Sequential single and combined edits to a three-helix minibinder against the Gins51 C-terminal domain-containing protein of Thermoproteus

The target is the Gins51 C-terminal domain-containing protein from Thermoproteus, which may be shown here as one domain of the full protein: MLGEIYAWLEAEMNAKLLAKPPAPSYAELVNRLNEELRRTALPPALEEGIRIQLARALASIIELRVRKIAAELYQGREPRDLTAEEERLWGSLKRVLEMPAKASGRYEIVVFLDKFPIISTSDFKQIGPFNKGDLAKIPTEDARELEAKGVVRRFKLT
The binder is a 64-residue minibinder, and the starting design is: DDKRFLVDTLLGFAGQPRNILKYVSDALSNGDASSDDFADFFDTRLAEVAKRVEKKKKKKKKKK

This is the structural model for those sequences.
Amino acid sequence: MLGEIYAWLEAEMNAKLLAKPPAPSYAELVNRLNEELRRTALPPALEEGIRIQLARALASIIELRVRKIAAELYQGREPRDLTAEEERLWGSLKRVLEMPAKASGRYEIVVFLDKFPIISTSDFKQIGPFNKGDLAKIPTEDARELEAKGVVRRFKLT
Amino acid sequence: DDKRFLVDTLLGFAGQPRNILKYVSDALSNGDASSDDFADFFDTRLAEVAKRVEKKKKKKKKKK
Repeated sequence: MLGEIYAWLEAEMNAKLLAKPPAPSYAELVNRLNEELRRTALPPALEEGIRIQLARALASIIELRVRKIAAELYQGREPRDLTAEEERLWGSLKRVLEMPAKASGRYEIVVFLDKFPIISTSDFKQIGPFNKGDLAKIPTEDARELEAKGVVRRFKLT
Repeated sequence: DDKRFLVDTLLGFAGQPRNILKYVSDALSNGDASSDDFADFFDTRLAEVAKRVEKKKKKKKKKK
């Protein structure tokens, strides 16, 4: 677990695109690391030293990932492998670019096939979280993407 | 132009590693982290930089 952060940092340093994060969110990763440190029952001075090094590594990861997100934005690409926090950030960036997002503003109804967390849609809205069977009206682009991942089934009225 | 200003905003945020490190250090020290708090940290810092970028954009547009 502790080595997982350094492996992630190395992956981010060596790749041009975002590497796969070891957890769905930064918060979940931090909580797992804190729990692991508690379980190992290290001497307090050693534990504090490890926390400092983990903080430095994770801050470096965040810096690298934000720079890569900037590159994706510049190239007009949709980044993959974002954490939940980065999905929210991406939504905020798209909000600033807002016009003419309405030119492609077709919406569809989907049904979620399983529980799914809060997401930022391409129209800069946060929606969710979702449970299995929940209906949502979302942009066609997002509906297509989620269907390709097997998360939703697209359901058009009439 | 808008895209370039947003790219500059993201790079400006990334260029403040002490702010990022301080937040991460506090999160690792407090023992319980929230995804909402992490997201709020990103949004807050990005919004501050974006306000400066938008202010510049409005001045530029007004002068043109």

The structures described here are computed models, and whether an edit strengthens, weakens or preserves binding is likewise a computed judgement, not a measurement. Each step edits the current lead, and the edited design becomes the new lead only if it is predicted to bind better.

The site on the target is built mostly from helices, with strands and loops at one end. Its helices offer a long nonpolar surface that includes Y26, A27, V30, A55, L58, A59, I62, V66, I69, A70, L73, L93, V96 and L97. Charged residues lie among these, notably E63, E85 and R88. The strand end adds I109, V111, L135, R153 and F155, with G133 and D134 close by.

The starting binder meets this surface with three helices. In helix 1, L6, V7, L10 and L11 lie against target residues from V66 to L97, and K3 hydrogen-bonds to the backbone of the target's Y74. In helix 2, I20, L21, V24 and L28 cover the stretch from R51 to I62, together with V30 and L33. In helix 3, F38 and F42 sit by the target's Y26 and E85, D40 and D43 form salt bridges with R88, and L46 touches L89.

Step 1 makes the edit F38Y, in helix 3 of the binder. Predicted affinity falls, and the starting design remains the current lead. F38 touches the target's Y26, A27, V30 and E85, and Y38 touches the same four residues. The one listed loss is nearby, where the binder's A39 no longer contacts E85. A likely reason is that tyrosine brings a polar hydroxyl to a largely nonpolar pocket without gaining any new partner there.

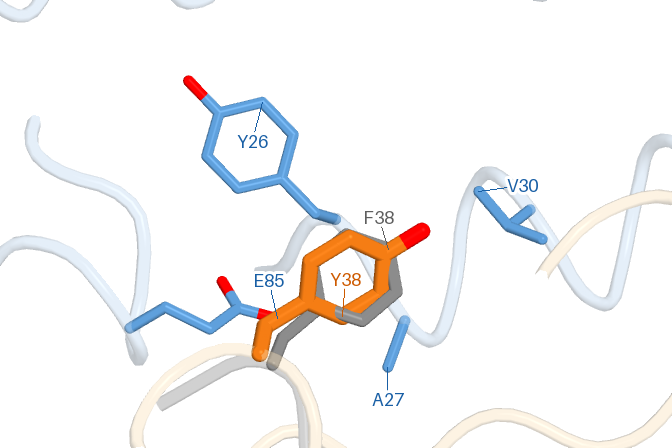
Close-up of F38Y with the target's Y26, A27, V30 and E85; the old side chain is gray, the new one orange and the target's residues blue. These views use one predicted model apiece and draw its polar contacts as dashes; the text counts only contacts that most of the models share.

Step 2 turns to the charged part of helix 3 with D40Q. The edit is predicted to be harmless, neither better nor worse than the current lead, so it is not carried forward. D40 forms a salt bridge with the target's R88. Q40 has no charge to offer and rests against K132 instead. Elsewhere, the binder's S35 gains a hydrogen bond to the target's S25, and its A47 reaches V111. These small gains may offset the lost ion pair.

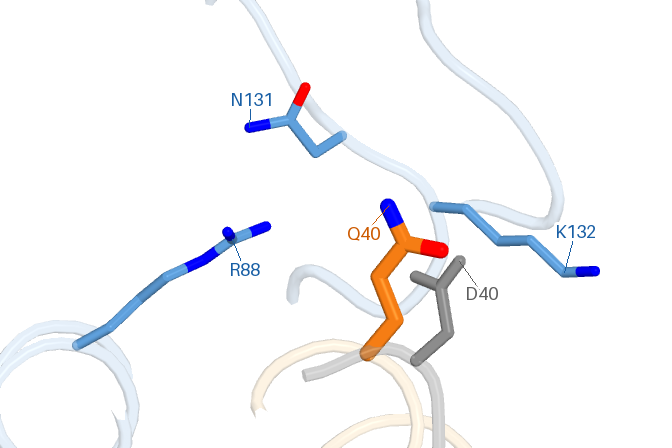
Close-up of D40Q with the target's R88, N131 and K132.

Step 3 is F42N, one helical turn beyond F38. The design is expected to be a much weaker binder, and the current lead stands. F42 lies against the target's Y26, I62 and E85. With N42 in its place, the model no longer settles on a credible way for the two proteins to dock, so there are no new contacts to interpret. The inference is that a small polar side chain cannot replace the nonpolar, aromatic surface that F42 supplies.

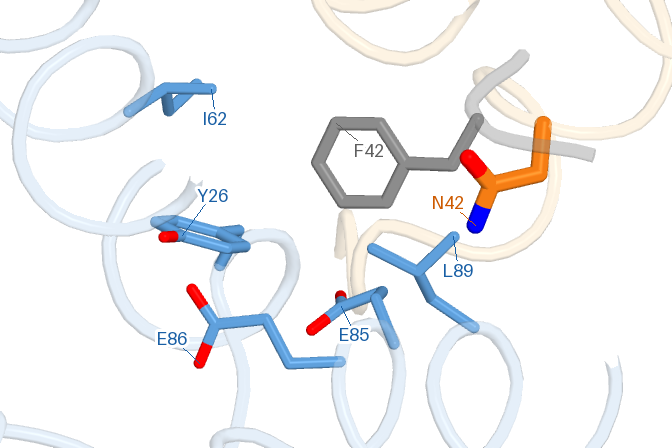
Close-up of F42N with the target's Y26, I62, E85, E86 and L89.

Step 4 combines G15V + F42I + L46V, the first at the end of helix 1 and the other two in helix 3. The combination is predicted to be strongly harmful and is dropped. In the lead, G15 only grazes the target's R67, F42 contacts Y26, I62 and E85, and L46 sits on L89. The edited design again gives no dependable docked arrangement. Both helix 3 edits shorten or trim nonpolar side chains that touch the target, which may matter, but the three edits arrive together and the blame cannot be divided among them.

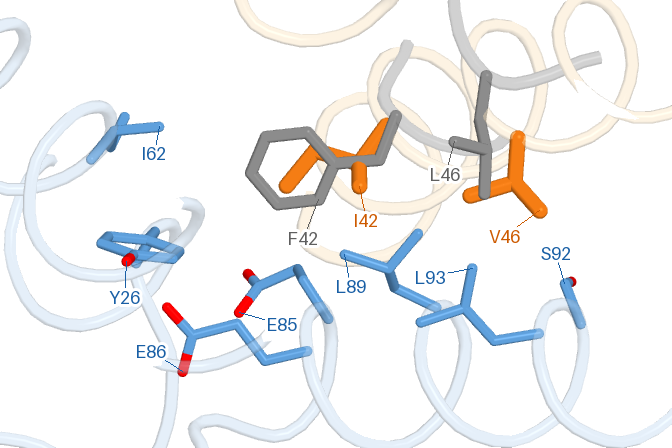
Close-up of F42I and L46V with the target's Y26, I62, E85, E86, L89, S92 and L93.

Step 5 returns to position 38 with F38W. Predicted affinity rises by a large margin, and the design carrying W38 becomes the current lead. W38 keeps the partners that F38 had, Y26, A27, V30 and E85 of the target. Nearby, the binder's A47 gains contact with V111, while its A33 gives up A27 and V30. The list of partners therefore hardly explains the size of the gain. A plausible reading is that the larger aromatic surface of tryptophan fills this nonpolar pocket better, whereas the tyrosine of step 1 added mainly polarity.

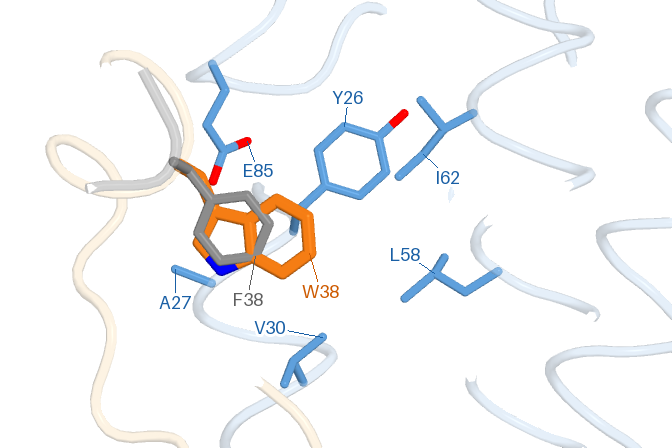
Close-up of F38W with the target's Y26, A27, V30, L58, I62 and E85.

Step 6 places a charge in helix 2 with I20R. The edited design is expected to be a weaker binder than the lead with W38, which is kept. I20 rests on the target's A59 and I62. R20 still touches both, and it adds a salt bridge with E63 and a hydrogen bond to the backbone of A59. On paper that is a richer set of contacts, yet the prediction goes the other way. Perhaps the cost of bringing a charged side chain into a nonpolar contact outweighs the new polar bonds.

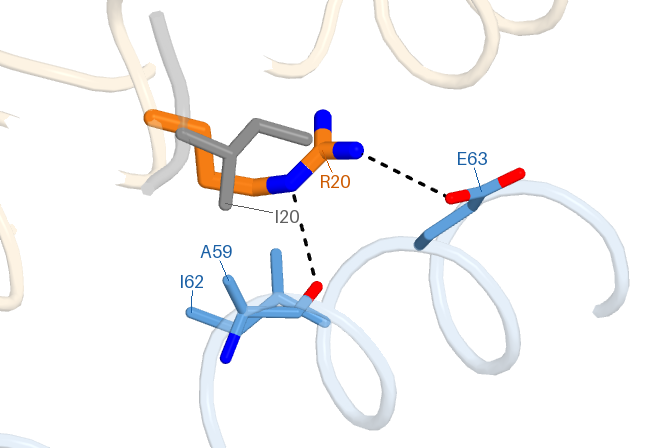
Close-up of I20R with the target's A59, I62 and E63.

Step 7 enlarges a side chain near the end of helix 2 with L28F. No change in binding is predicted, and the edit is not kept. L28 touches V30, L33, L54 and A55 of the target, and its backbone hydrogen-bonds to R51. F28 holds the same four and adds contacts with R51 and L58, while its backbone bond moves to N34. Other contacts shift in both directions, including the loss of the binder's F5 from I109. One nonpolar side chain replaces another here, which fits the even result.

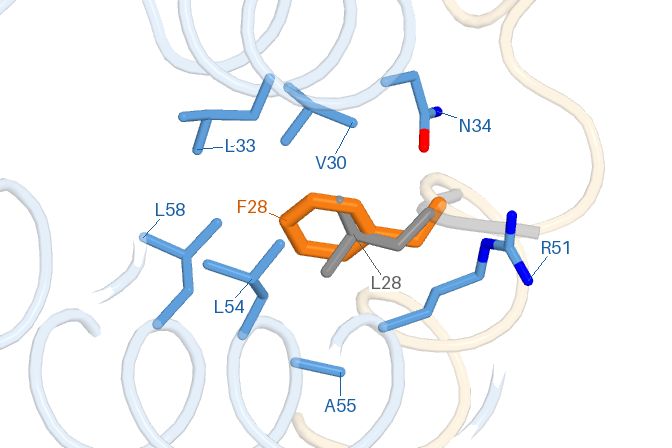
Close-up of L28F with the target's V30, L33, N34, R51, L54, A55 and L58.

Step 8 makes a similar swap in helix 1, L6F. This edit too is predicted to be harmless, and the current lead is unchanged. L6 sits against the target's L93, V96 and L97; F6 keeps all three and extends to I109. The binder's D2 gains a salt bridge with K156, but L10 loses its contact with L93 and E54 loses a hydrogen bond to the backbone of K156. The added ring surface seems to be balanced by these losses.

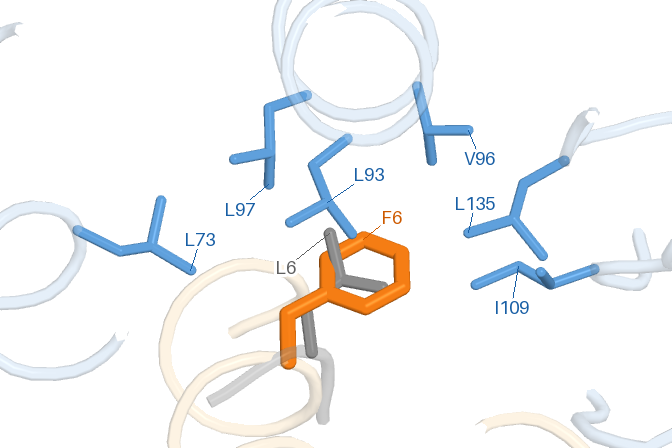
Close-up of L6F with the target's L73, L93, V96, L97, I109 and L135.

Step 9 joins D2W + A14R + L28S, two edits in helix 1 and one in helix 2. Predicted affinity falls sharply, and the design is discarded. D2 forms a salt bridge with the target's K137, A14 touches V66 and R67, and L28 covers V30, L33, L54 and A55. In the edited design the model finds no reliable placement on the target. The edits remove an acid that pairs with K137, put a positive charge beside R67 and cut back a nonpolar contact. Any of these could hurt, and this step does not tell them apart.

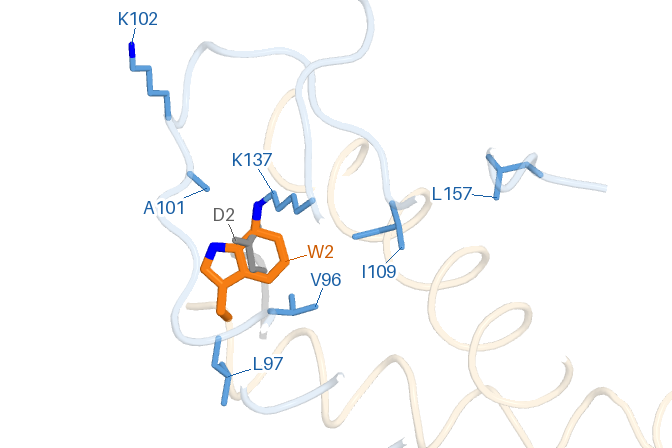
Close-up of D2W with the target's V96, L97, A101, K102, I109, K137 and L157.

Step 10 is D43N, in helix 3. Binding is predicted to hold steady, so the lead keeps D43. That aspartate forms a salt bridge with the target's R88 and touches G133, but it also lies close to D134, which carries the same negative charge. N43 gives up the salt bridge and hydrogen-bonds to the backbone of G133. The binder's D40 loses its own salt bridge with R88 as well. Relief from the repulsion and the new hydrogen bond may pay for the lost ion pairs.

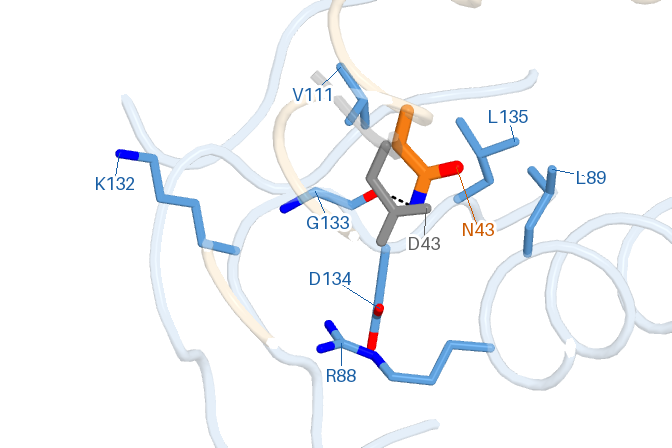
Close-up of D43N with the target's R88, L89, V111, K132, G133, D134 and L135.

Step 11 combines L10H + G15R + K61E, two edits in helix 1 and one far along helix 3. The result is expected to be a far weaker binder, and the lead is retained. L10 reaches V66, I69, A70 and L93 of the target, whereas H10 keeps only L93. R15 merely grazes E63, and E61 has no lasting contact. The whole binder also shifts, and K3 loses its hydrogen bond to the backbone of Y74. The loss of nonpolar contact at position 10 is a reasonable suspect, though the step does not isolate it.

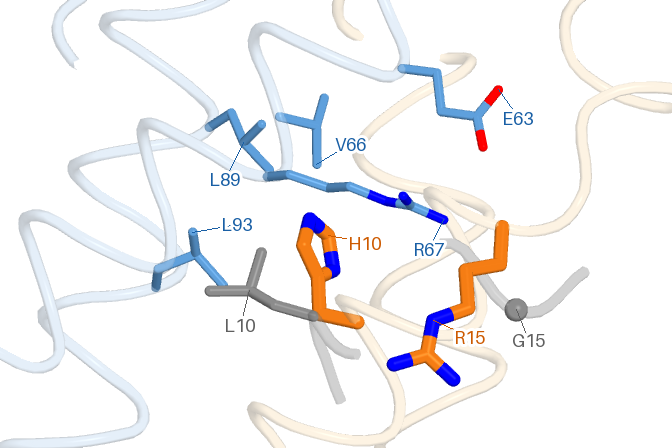
Close-up of L10H and G15R with the target's E63, V66, R67, L89 and L93.

Step 12 brings together L28I + A39L + K61V, in helix 2 and helix 3. Predicted affinity neither rises nor falls, and none of the three is carried forward. I28 keeps V30, L54 and A55 of the target but loses L33, and its backbone bonds to both N34 and R51. L39 touches R88 and L89 where A39 touched E85 and R88. V61 has no steady partner. The binder's D40 and D43 both lose their salt bridges with R88, and the set as a whole comes out even.

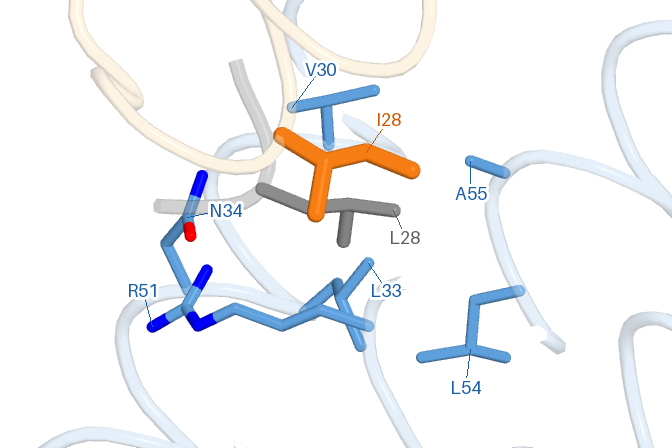
Close-up of L28I with the target's V30, L33, N34, R51, L54 and A55.

Step 13 is A33L, in the loop between helices 2 and 3. The edit is predicted to make no difference, and the lead stays as it is. A33 lies at the margin, only grazing the target's A27 and N31. L33 shows a backbone hydrogen bond to N31 but no side-chain contact with the target. The extra nonpolar bulk apparently finds nothing to cover.

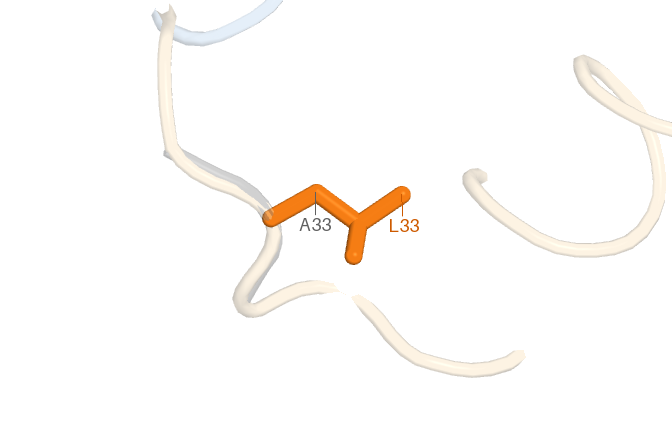
Close-up of A33L, where no target residue is close enough to be drawn.

Step 14 applies K3F + L28T + D32I, one edit in each of helix 1, helix 2 and the following loop. The design is predicted to be much worse, and it is set aside. K3 hydrogen-bonds to the backbone of the target's Y74, L28 covers V30, L33, L54 and A55, and D32 has only a slight contact with N31. After the edits no trustworthy docked model emerges. Losing the lysine's bond and shrinking L28 to a more polar side chain are both possible causes, and they cannot be separated here.

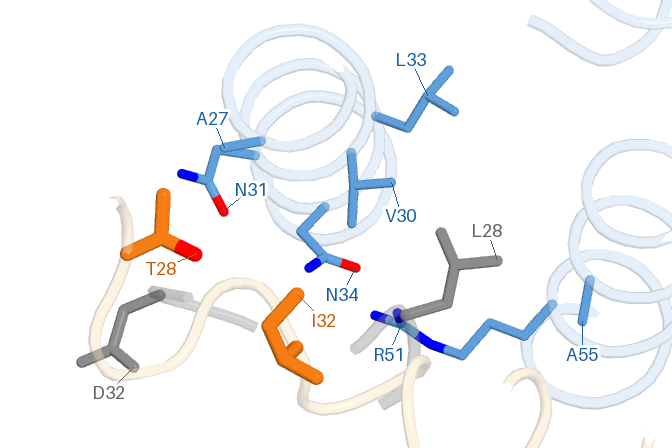
Close-up of L28T and D32I with the target's A27, V30, N31, L33, N34, R51 and A55.

Step 15 introduces a larger side chain in the middle of helix 2, V24F. This single edit is predicted to be severely harmful, and V24 is retained. V24 touches A55 and L58 of the target. F24 touches both and adds V30 and I62, so its own contacts grow. Around it, however, the binder's L21 loses A59, and A39 loses both E85 and R88. The contacts do not account for so large a drop; the extra size of phenylalanine may simply be hard to fit here.

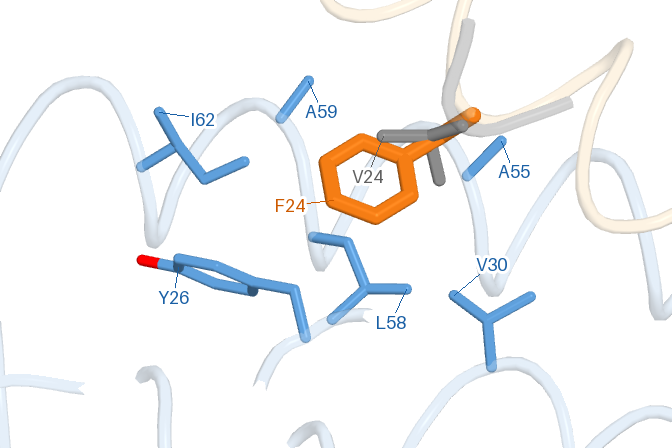
Close-up of V24F with the target's Y26, V30, A55, L58, A59 and I62.

Step 16 joins L11D + S34L + F42V, in helix 1, the loop and helix 3. A much weaker binder is expected, and the current lead survives. L11 lies on R67 and A70 of the target, and D11 only brushes them. L34 gains Y26 and V30, but V42 has no steady contact where F42 had Y26, I62 and E85. W38 also loses A27, and S35 loses its hydrogen bond to E85. The nonpolar contact gained in the loop does not rescue the design, and the harm cannot be assigned to one edit.

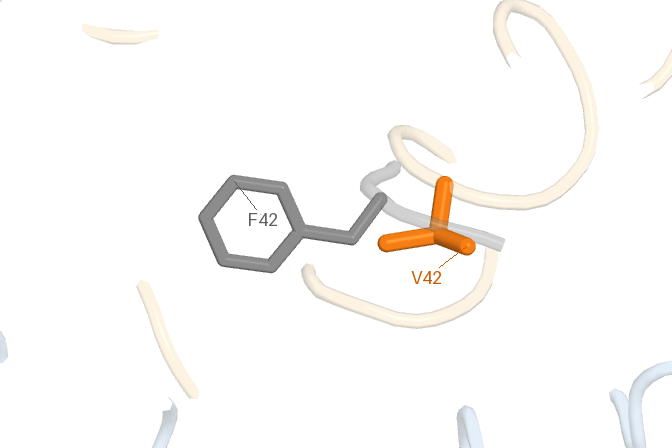
Close-up of F42V, where no target residue is close enough to be drawn.

Step 17 combines D43N + A47F + A50M, all in helix 3. The design is predicted to be a stronger binder, by a plain margin, and it replaces the lead. N43 hydrogen-bonds to the backbone of the target's K132 and still touches G133. F47 expands on A47's contact with V111 to include L113, R153 and F155, and M50 adds V111 and L135 to A50's contact with F155. Because D43N alone made no difference in step 10, the gain probably depends on the larger nonpolar side chains at 47 and 50, though their shares are unknown.

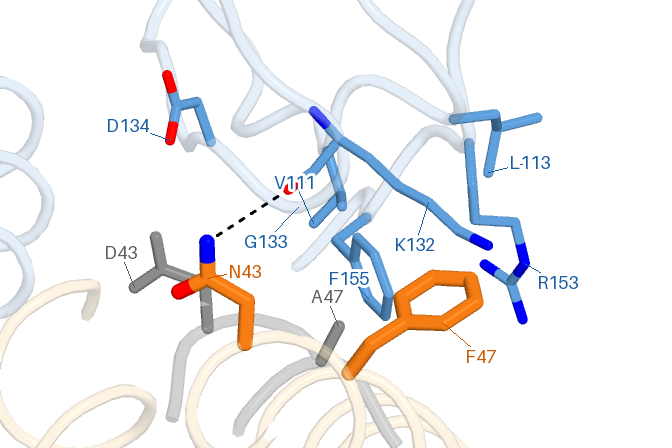
Close-up of D43N and A47F with the target's V111, L113, K132, G133, D134, R153 and F155.

The best design overall is the one from step 17, which differs from the start by F38W, D43N, A47F and A50M and is predicted to bind far better than it: DDKRFLVDTLLGFAGQPRNILKYVSDALSNGDASSDDWADFFNTRLFEVMKRVEKKKKKKKKKK

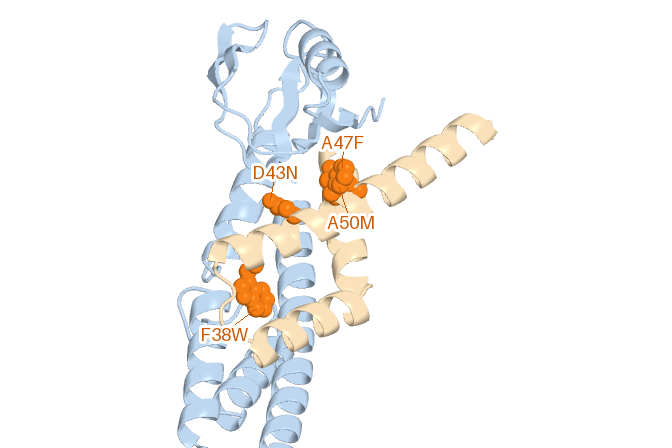
The whole final complex, with the target pale blue, the binder pale orange and the side chains that differ from the start shown as orange spheres.

Taken together, the predictions favor a binder that covers the target's helices with well-fitted nonpolar side chains and then extends that cover onto its strands. Position 38 favors a large aromatic without added polarity: tryptophan over phenylalanine, and phenylalanine over tyrosine, against Y26, A27, V30 and E85. Position 42 favors phenylalanine; asparagine alone is strongly harmful, and isoleucine and valine appear only in failed combinations. Positions 47 and 50 appear to favor larger nonpolar side chains facing V111, L113, L135 and F155, although they were tested only together.

In helix 2, position 20 favors isoleucine over a charged arginine, and position 24 favors valine over phenylalanine, so added bulk is not always welcome. Position 28 tolerates leucine, phenylalanine and, in a neutral combination, isoleucine, while serine and threonine occur only in harmful sets. In helix 1, position 6 accepts leucine or phenylalanine, and leucine at 10 and 11 is the cautious choice. Keeping D2 near K137 and K3 near Y74 is prudent too, but no single edit tests either.

The salt bridges to R88 look replaceable, since D40Q and D43N are each neutral. What the predictions advise against is polar or charged side chains in the nonpolar contacts, and extra size where the fit is already close.